Our target was a phospholipid/glycerol acyltransferase domain-containing protein from unclassified Chloroflexota: MTDAGPIESSITPLISVLTFGGRVFARAMSRVAIEGAIDEIPREGPVILAANHASNLDGVVLGAWLTPGLGRRIHWLGKKELFAWPLVGWAAANGGVHPVDRGAADVEAFRLAQRILDEGHILFVFPEGTRSPDGALQQAQDGVAVLALRTGAPIVPLAIAGSNRVWPRGQKLPHPGGHVTVRVGRPFRPTALLPPGTSRRTAKGLVTTMIMERIAALLPPSQRGAYTATTPTSGVAPADIRTSAPTEA

Our starting binder was a nanobody, numbered here sequentially along its chain: EVQLVESGGGVVQPGGSLRLSCAASGFIFSNNAMYWYRQAAGIERELIASIGSFGRTHYADSVKGRFTISRDNSENTMYLQMNSLRAEDTGLYYCVKPVLSPRDPNKARYVWGQGTLVTVSS

Here is the predicted structure of the unmutated complex.
């Protein structure tokens, strides 16, 4: 992978067929809508697309609804096991999905992700790392933040709402019906928003929060999970309660 | 115009506590991340705590476990509860928010309060 020639990023007729097939499949399962700042997604240069993840349907919907408007191939990192399925594996291999071994200390996957961005391409990531069991946004892993900090790539936050009702985690087959909405946020560069004097350790956490809060803002309140703004005393230090009478009521 | 006004600073002995407040106006407070910075003499300003619009918090290693950032969106106020204060916590504490340029969304300026002085001395 790291020693190969330039990463192919053109839209081929096969990718157009796969995009159409993905739309047919998803529309057989649900009504799909896409909203927001689609036209603001950068037309050239590296881009990180970052979305919540709650369903097997998410990759199909996001890929199929974003690709025609972009005119650029979206690159994904997918589990090696995905490629073992006959039709799904073939579609993934030809649709811009790069197989990775997602074991602990996945250095090779991170290097591939960084290379995709360094070559000026679109990388899609799910910052949560796995599908949400209940459809609500989970705490993210810091890998996306590290990529953004190292590459300077802009991030486009995305939300997909309702897919968890169509194909919940843990189900072998989708349950047709309902609505799936993709919302596209405005691009931003986390490095441009970091204040001076931010340590590298703090920057990673801040960028993760910047990304995830923008995703949360695009989700309905019922799907915001770990990013719900309703806990006014969450920062109170419990080890010395006697010295800090609650300042918020 | 955007205004950030800090209060609650003062002189305290080591091991003591203080609670800083930042009253905010001139923008939609609930939609904005907010920051606390401190500046000790001869040192550049340091980000010590942040709170996102949805309440996610981050802390510098030097204050983690001792300081607690919080916000009250109904009062447009951010707080910093400082416990177990040490001499190295002495400095000027600033409430800060970034402001994105309308003409270039990849540039940020920062609105700073005037600061509130915290002195930890025995």
């Amino acid at each position: 992978m790291t020693d190969a020639g330039p990463i192919e990023s053109s839209i081929t007729p096969l990718i157009s067929v796969l995009t159409f097939g993905g739309r047919v499949f998803a529309r057989a399962m649900s009504r799909v809508a896409i909203e927001g700042a689609i036209d603001e997604i950068p037309r050239e240069g590296p881009v990180i697309l970052a979305a919540n993840h709650a369903s097997n349907l998410d990759g199909v919907v996001l890929g199929a609804w974003l690709t025609p408007g972009l005119g650029r191939r979206i690159h994904w990192l997918g589990k090696k096991e995905l490629f073992a399925w006959p039709l799904v594996g073939w579609a993934a291999a030809n649709g811009g999905v790069h197989p990775v071994d997602r074991g602990a200390a996945d250095v090779e996957a991170f290097r591939l992700a960084q290379r995709i961005l360094d070559e000026g391409h679109i990388l899609f990531v799910f910052p949560e790392g796995t599908r949400s069991p209940d459809g609500a946004l989970q705490q993210a892993q810091d890998g996306v933040a590290v990529l953004a900090l190292r590459t300077g790539a802009p991030i486009v936050p995305l939300a997909i709402a309702g897919s968890n009702r169509v194909w919940p985690r843990g189900q072998k087959l989708p349950h047709p019906g309902g609505h799936v909405t993709v919302r596209v946020g405005r691009p931003f560069r986390p490095t441009a928003l970091l204040p001076p004097g931010t340590s590298r350790r703090t920057a990673k956490g801040l960028v993760t929060t910047m990304i995830m809060e923008r995703i949360a803002a695009l989700l309905p309140p019922s799907q915001r999970g770990a990013y719900t703004a309703t806990t006014p005393t969450s920062g109170v230090a419990p080890a010395d309660i006697r010295t800090s009478a609650p300042t918020e009521a | 115009e955007v205004q950030l006004v800090e209060s609650g600073g003062g002189v305290v002995q080591p091991g003591g506590s203080l609670r800083l407040s930042c009253a905010a106006s001139g923008f939609i407070f609930s939609n904005n991340a907010m920051y606390w910075y401190r500046q000790a003499a001869g040192i550049e300003r340091e980000l010590i705590a942040s709170i996102g619009s949805f309440g996610r918090t981050h802390y510098a290693d030097s204050v983690k476990g001792r300081f607690t950032i919080s916000r009250d969106n109904s009062e447009n106020t951010m707080y910093l509860q400082m416990n177990s204060l040490r001499a190295e916590d002495t400095g000027l504490y600033y409430c800060v928010k970034p402001v994105l340029s309308p003409r270039d969304p990849n540039k940020a300026r920062y609105v700073w309060g005037q600061g509130t002085l915290v002195t930890v001395s025995s």

The site centred on a target helix bearing Gly205, Leu206, Thr209 and Glu213, together with the nearby stretch from Arg186 to Pro196. The binder's CDR2 lay against that helix and its CDR3 against the neighbouring stretch. From the framework, Tyr37 hydrogen-bonded to the backbone of target Pro196, and Asp61 formed a salt bridge with target Arg201.

Nothing was measured at the bench: structures and outcomes alike were computed.

## Step 1: F54L, H58Y, L100I

Under F54L, H58Y and L100I, the interface was predicted to become far weaker. Binder Phe54 had nestled among target Glu213, Ala216, Ala217 and Tyr227, His58 had hydrogen-bonded to the helix, and Leu100 had rested on target Leu193. The variant could not be placed reliably, so we had no new contacts to read and no single substitution to blame.

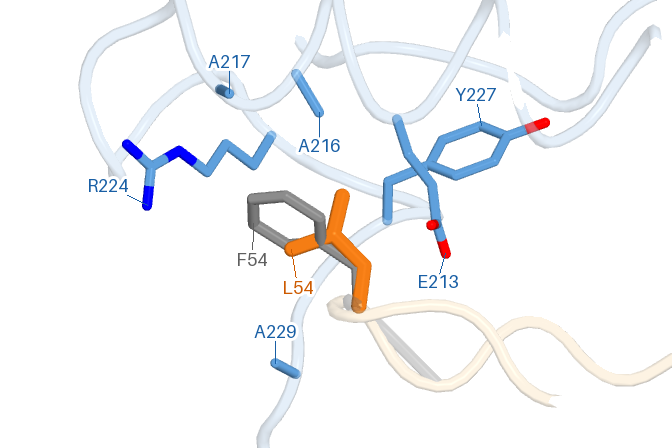
F54L, with the variant overlaid on the earlier pose, shows the old side chain in gray, the new in orange, and target residues including Glu213, Ala216 and Tyr227 in blue. Each close-up shows one of several predicted models, with close polar atoms joined by dashes; the text follows the consensus of the predictions, so the two can differ.

## Step 2: Y35V

When Y35V was introduced, the computed verdict was severe impairment. Tyr35, in CDR1, had only grazed target Leu206, yet with valine there was no trustworthy binding position. That faint contact hardly explained the loss; perhaps the ring also supported the binder's own loops.

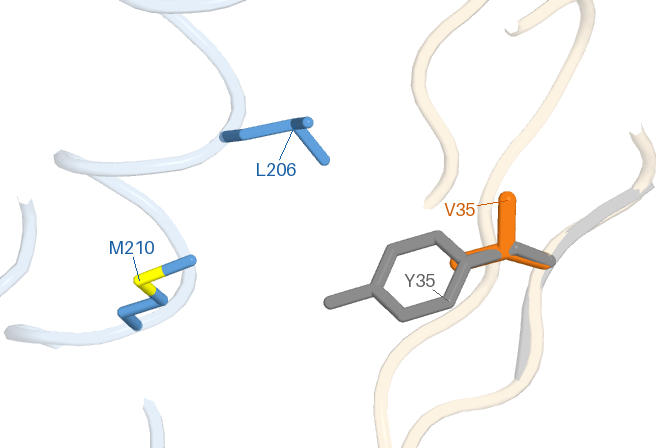
Y35V is overlaid on the earlier pose beside target Leu206 and Met210.

## Step 3: R56T

With R56T, predicted affinity improved over the running best. In CDR2, Arg56 had stretched across target Gln139, Thr209 and Tyr227. In a shifted pose, threonine kept the Thr209 contact and hydrogen-bonded to target Glu213 through both backbone and side chain. A short hydroxyl group probably suited that carboxylate better than a long, flexible arginine did. R56T was carried forward.

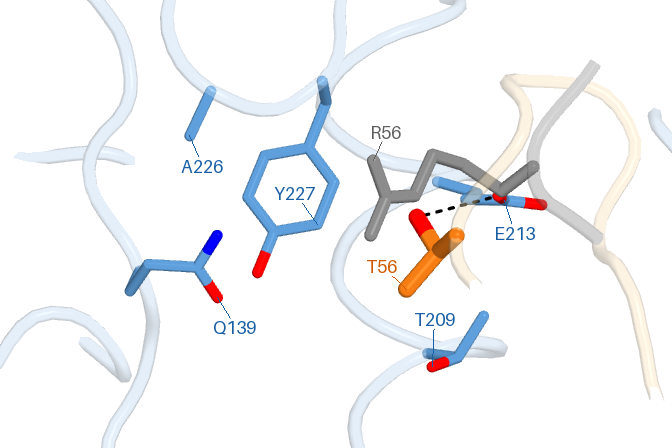
R56T is shown with target Gln139, Thr209, Glu213 and Tyr227.

## Step 4: G52A

Taken on its own, G52A appeared to disfavor binding in the model. Both glycine and alanine only brushed the target helix from CDR2, but the pose moved. Binder Ser53 and Phe54 each lost a hydrogen bond to target Glu213, and new contacts with target Arg186 and Leu206 did not compensate. The added methyl may have disturbed how the loop sat.

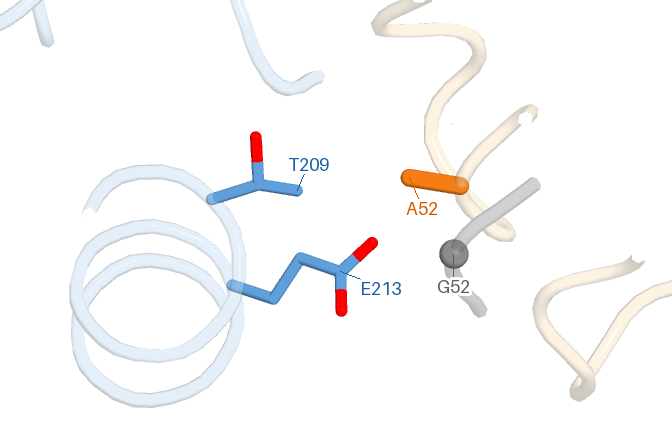
G52A is shown beside target Thr209 and Glu213.

## Step 5: I28T

Under I28T, the modelled interface became neither clearly stronger nor weaker. This CDR1 position made no lasting target contact with either side chain, which probably explained its indifference to polarity. Isoleucine stayed.

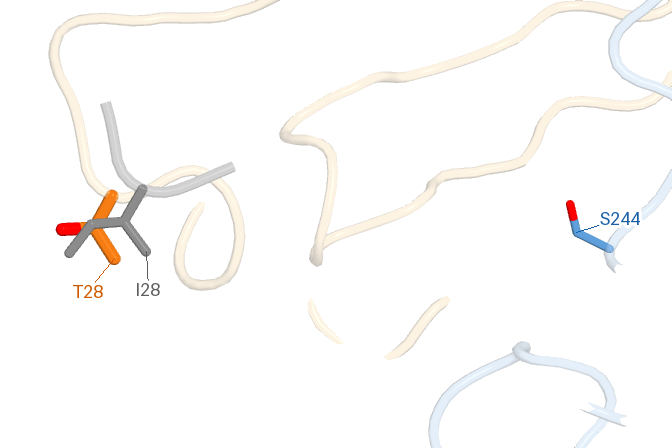
I28T is shown with target Ser244.

## Step 6: Y110F

When Y110F was introduced, the predicted verdict was improvement. Tyr110, in CDR3, had hydrogen-bonded to the backbone of target Leu193 and Leu194 while leaning on Pro195 and Pro196. Phenylalanine gave up those bonds and, as the pose shifted, lay against Leu194 and both prolines. Burying a hydroxyl means stripping away its water, so a plain ring may have suited this greasy patch better. Y110F joined the running best.

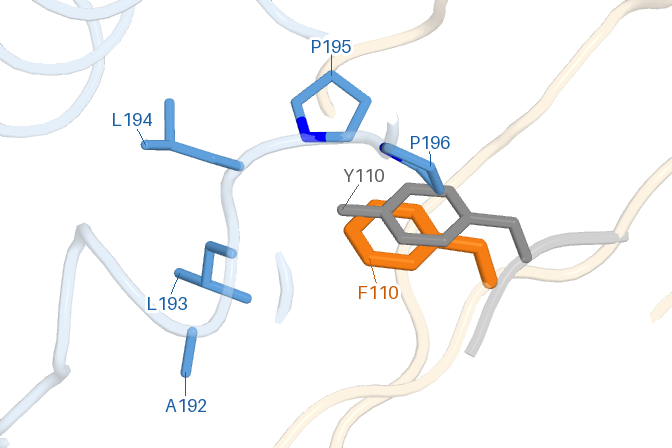
Y110F is shown against target residues Ala192 through Pro196.

## Step 7: N31D, P102M, N106D

With N31D, P102M and N106D, predicted affinity fell far below the running best. Asp31 in CDR1 gained a hydrogen bond to the backbone of target Thr233, and Asp106 in CDR3 added a salt bridge to target Arg189. Binder position 102 stayed out of steady contact. These contacts did not explain the drop. Losing proline may have loosened CDR3, but that substitution was never tried alone.

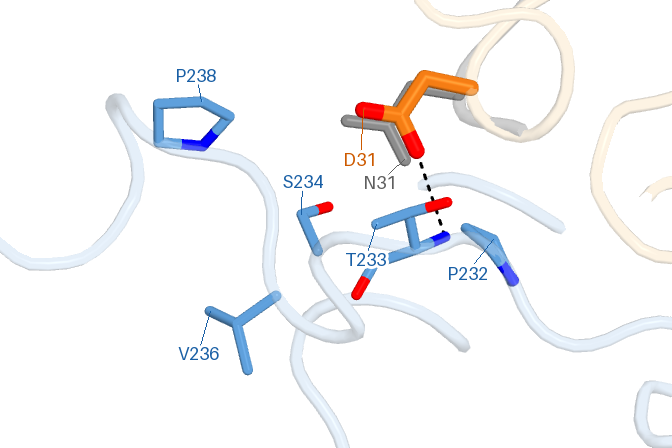
N31D is shown near target Thr233, Val236 and Pro238.

## Step 8: N31D, S53R, H58N

Taken together, N31D, S53R and H58N appeared binding-neutral in the model, and none was kept. Binder Asp31 had no stable partner. In CDR2, Arg53 lost serine's side-chain hydrogen bond to target Glu213 but kept the backbone one, and Asn58 preserved the bond to target Thr209. Those surviving links may have been enough.

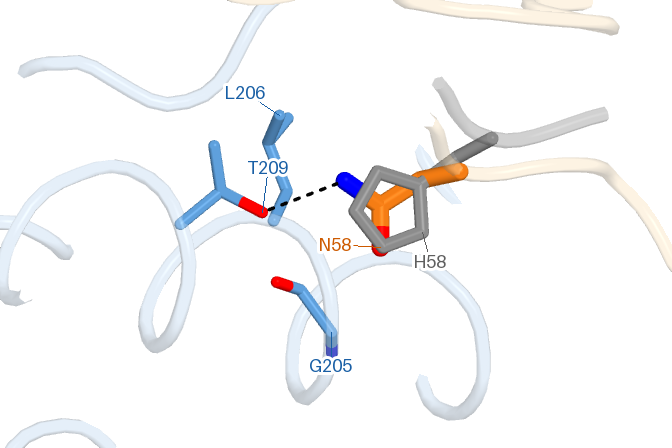
H58N is shown with target Gly205, Leu206 and Thr209.

## Step 9: H58N

Under H58N alone, the interface was predicted to stay about as strong. Asparagine lost histidine's contact with target Leu206 and its bond to the Gly205 backbone, but still bonded to Thr209, while binder Leu47 reached target Thr198. A small amide seemed an adequate stand-in for the polar ring, though the running best kept histidine.

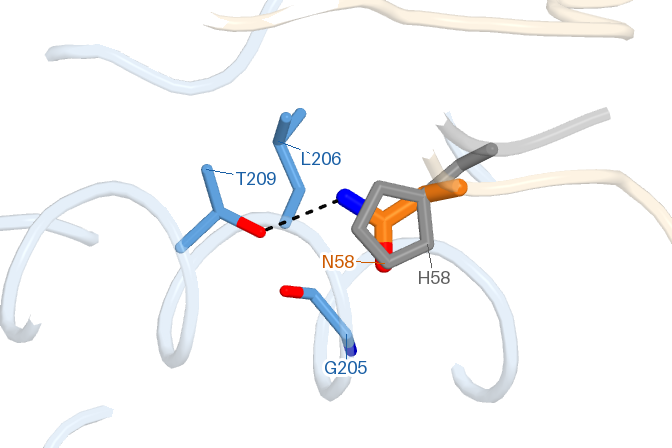
H58N is shown facing target Gly205, Leu206 and Thr209.

## Step 10: S53R, N106K, R109K

When S53R, N106K and R109K were introduced, the computed verdict was heavy impairment. Arg53 again kept its backbone bond to target Glu213. In CDR3, Lys106 lost touch with target Arg189, plausibly through charge repulsion, and Lys109 lost arginine's salt bridge to target Glu248. Since S53R had been tolerated in step 8, suspicion fell on the lysines, though neither was isolated.

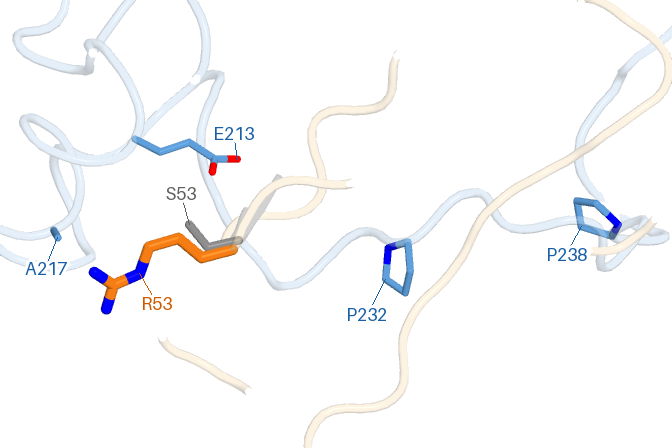
S53R is shown with target Glu213, Ala217, Pro232 and Pro238.

## Step 11: N32D, H58N, P98M

With N32D, H58N and P98M, predicted affinity rose above the running best. In CDR3, Pro98 had scarcely reached target Leu193, whereas the longer, hydrophobic methionine settled against it. In the shifted pose, Asn58 reproduced histidine's contacts with target Gly205, Leu206 and Thr209, while Asp32 in CDR1 made no steady contact. Methionine was a tempting explanation, given that H58N alone had been neutral, but the gain belonged to the trio. All three were carried forward.

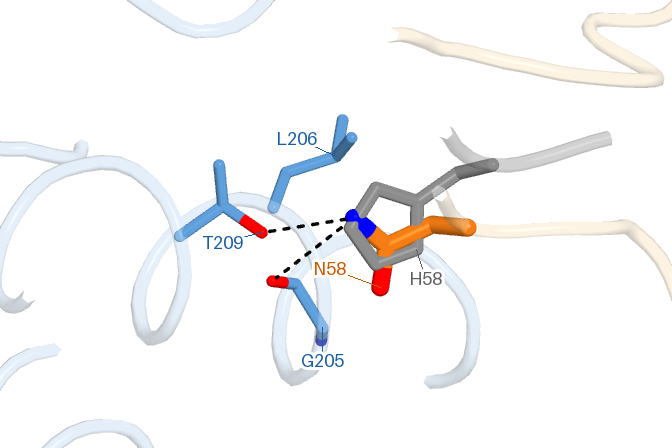
H58N is shown alongside target Gly205, Leu206 and Thr209.

## Step 12: Y35M, F54K, N106E

Taken together, Y35M, F54K and N106E appeared to disfavor modelled binding strongly. Binder Met35 kept tyrosine's contacts with target Pro195 and Leu206, and Glu106 formed a salt bridge with target Arg189. Lys54, however, left phenylalanine's broad seat and touched only target Ala229, and binder Tyr37 lost its hydrogen bond. A charged chain probably fitted that seat poorly, although the other substitutions may have shared the blame.

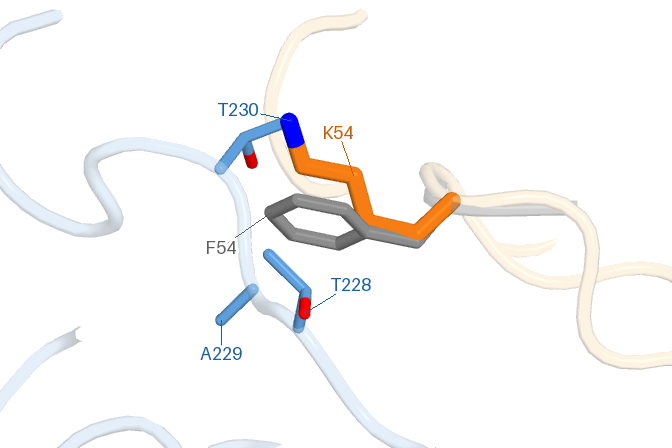
F54K is shown near target Thr228, Ala229 and Thr230, with the old binder overlaid on the new pose.

## Step 13: F54L, S101D, F110Y

Under F54L, S101D and F110Y, predicted interface strength hardly changed, and the running best stood. Binder Leu54 covered less of the target but kept its backbone bond to target Glu213, and binder Gly55 added another. In CDR3, Tyr110 regained its old hydrogen bonds, while Asp101 found no partner. Leucine was thus tolerable in this company, although gains and losses may have cancelled.

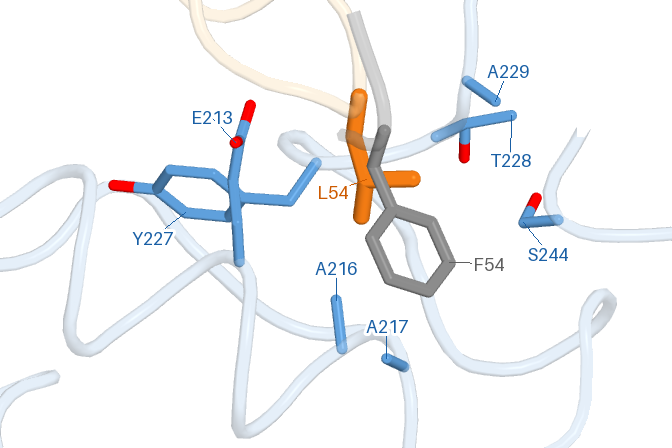
F54L is shown among target residues including Glu213, Ala216, Tyr227 and Ala229.

## Step 14: Y35R

When Y35R was introduced, the predicted verdict was a large impairment. Binder Tyr35 had lain against target Pro195 and Leu206. Arginine kept Leu206 and bonded to the Leu193 backbone, but lost Pro195. As the pose moved, binder Tyr37 lost its bond to target Pro196, and binder Leu100 left Leu193. The new bonding probably could not repay putting a charge in such nonpolar surroundings.

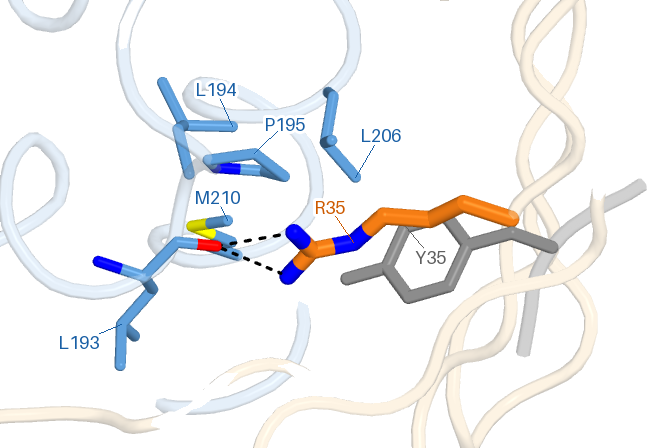
Y35R is shown with target Leu193, Pro195, Leu206 and Met210.

## Step 15: Y35W

With Y35W, computed affinity dropped sharply versus the running best. Tryptophan still touched target Pro195 but lost Leu206, and binder Asn58 no longer rested against target Gly205. Aromatic character alone seemed insufficient. Set beside valine and arginine, this suggested a space fitted to tyrosine's size and shape.

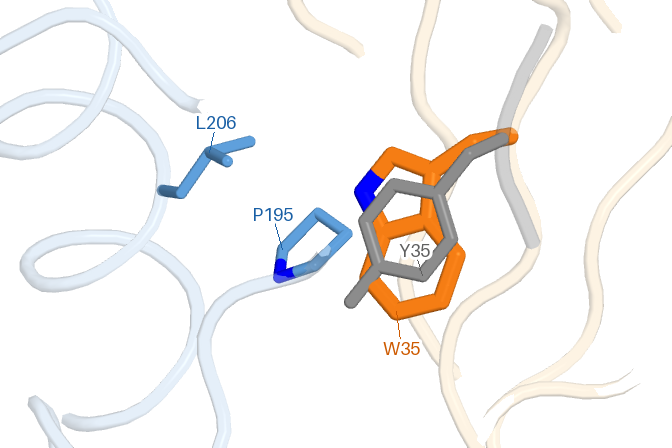
Y35W is shown beside target Pro195 and Leu206.

## Step 16: R103M

Taken on its own, R103M appeared binding-neutral in the prediction. Arg103, in CDR3, had only skimmed target Arg186, and methionine made no persistent contact. Any repulsion between the arginines was probably minor, and the substitution was not kept.

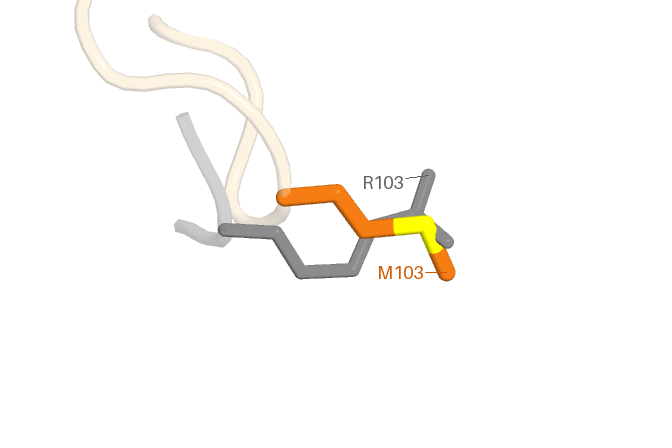
R103M is shown with no target residue close enough to draw.

## Step 17: S53V

Under S53V, the interface was expected to be about as strong as before. Valine lacked serine's hydroxyl bond to target Glu213, but its backbone bonded to both Glu213 and Thr230 in a shifted pose. As in step 8, the backbone seemed to matter more here than the side chain. Serine stayed.

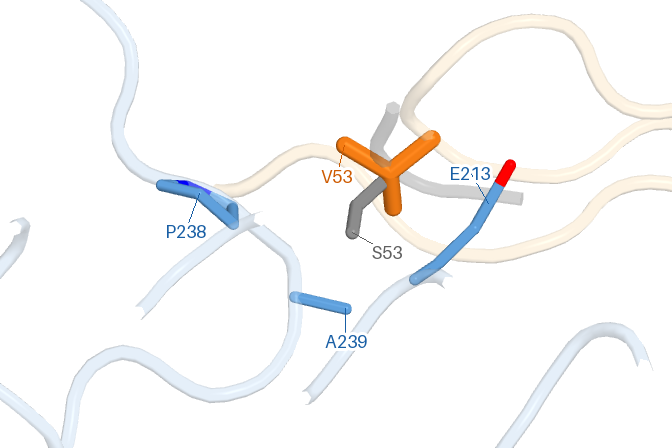
S53V is shown with target Glu213, Pro238 and Ala239.

## What the predictions favored

The overall best came from step 11 and carried N32D, R56T, H58N, P98M and Y110F. It had a confidently modelled interface and was predicted to bind far better than the start: EVQLVESGGGVVQPGGSLRLSCAASGFIFSNDAMYWYRQAAGIERELIASIGSFGTTNYADSVKGRFTISRDNSENTMYLQMNSLRAEDTGLYYCVKMVLSPRDPNKARFVWGQGTLVTVSS

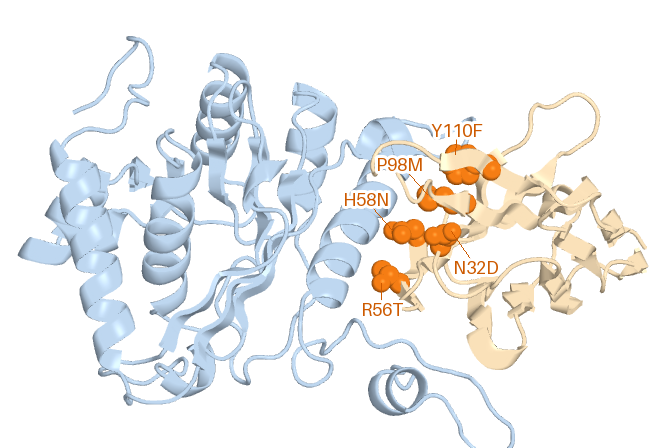
The whole final complex shows the target in pale blue and the binder in pale orange, with side chains that differ from the start as orange spheres.

So what did this target want? Along its helix, the predictions favored a closely seated CDR2 offering backbone hydrogen bonds to target Glu213. That meant glycine at binder position 52, a hydrophobic side chain such as phenylalanine at 54, a short polar threonine at 56, and asparagine or histidine at 58 to reach target Thr209.

Around target Leu193 to Pro196, they favored well-fitted nonpolar packing from binder Tyr35 and Phe110, accompanied in the best design by Met98 and Leu100. Binder Tyr37, Asp61 and Asn106 supplied polar links.

The clearest things to avoid were replacing binder Tyr35 and enlarging Gly52. Charged residues at binder positions 54 and 106 also warranted caution, though they were tried only in combinations. An extra salt bridge or hydrogen bond was no guarantee of better predicted binding.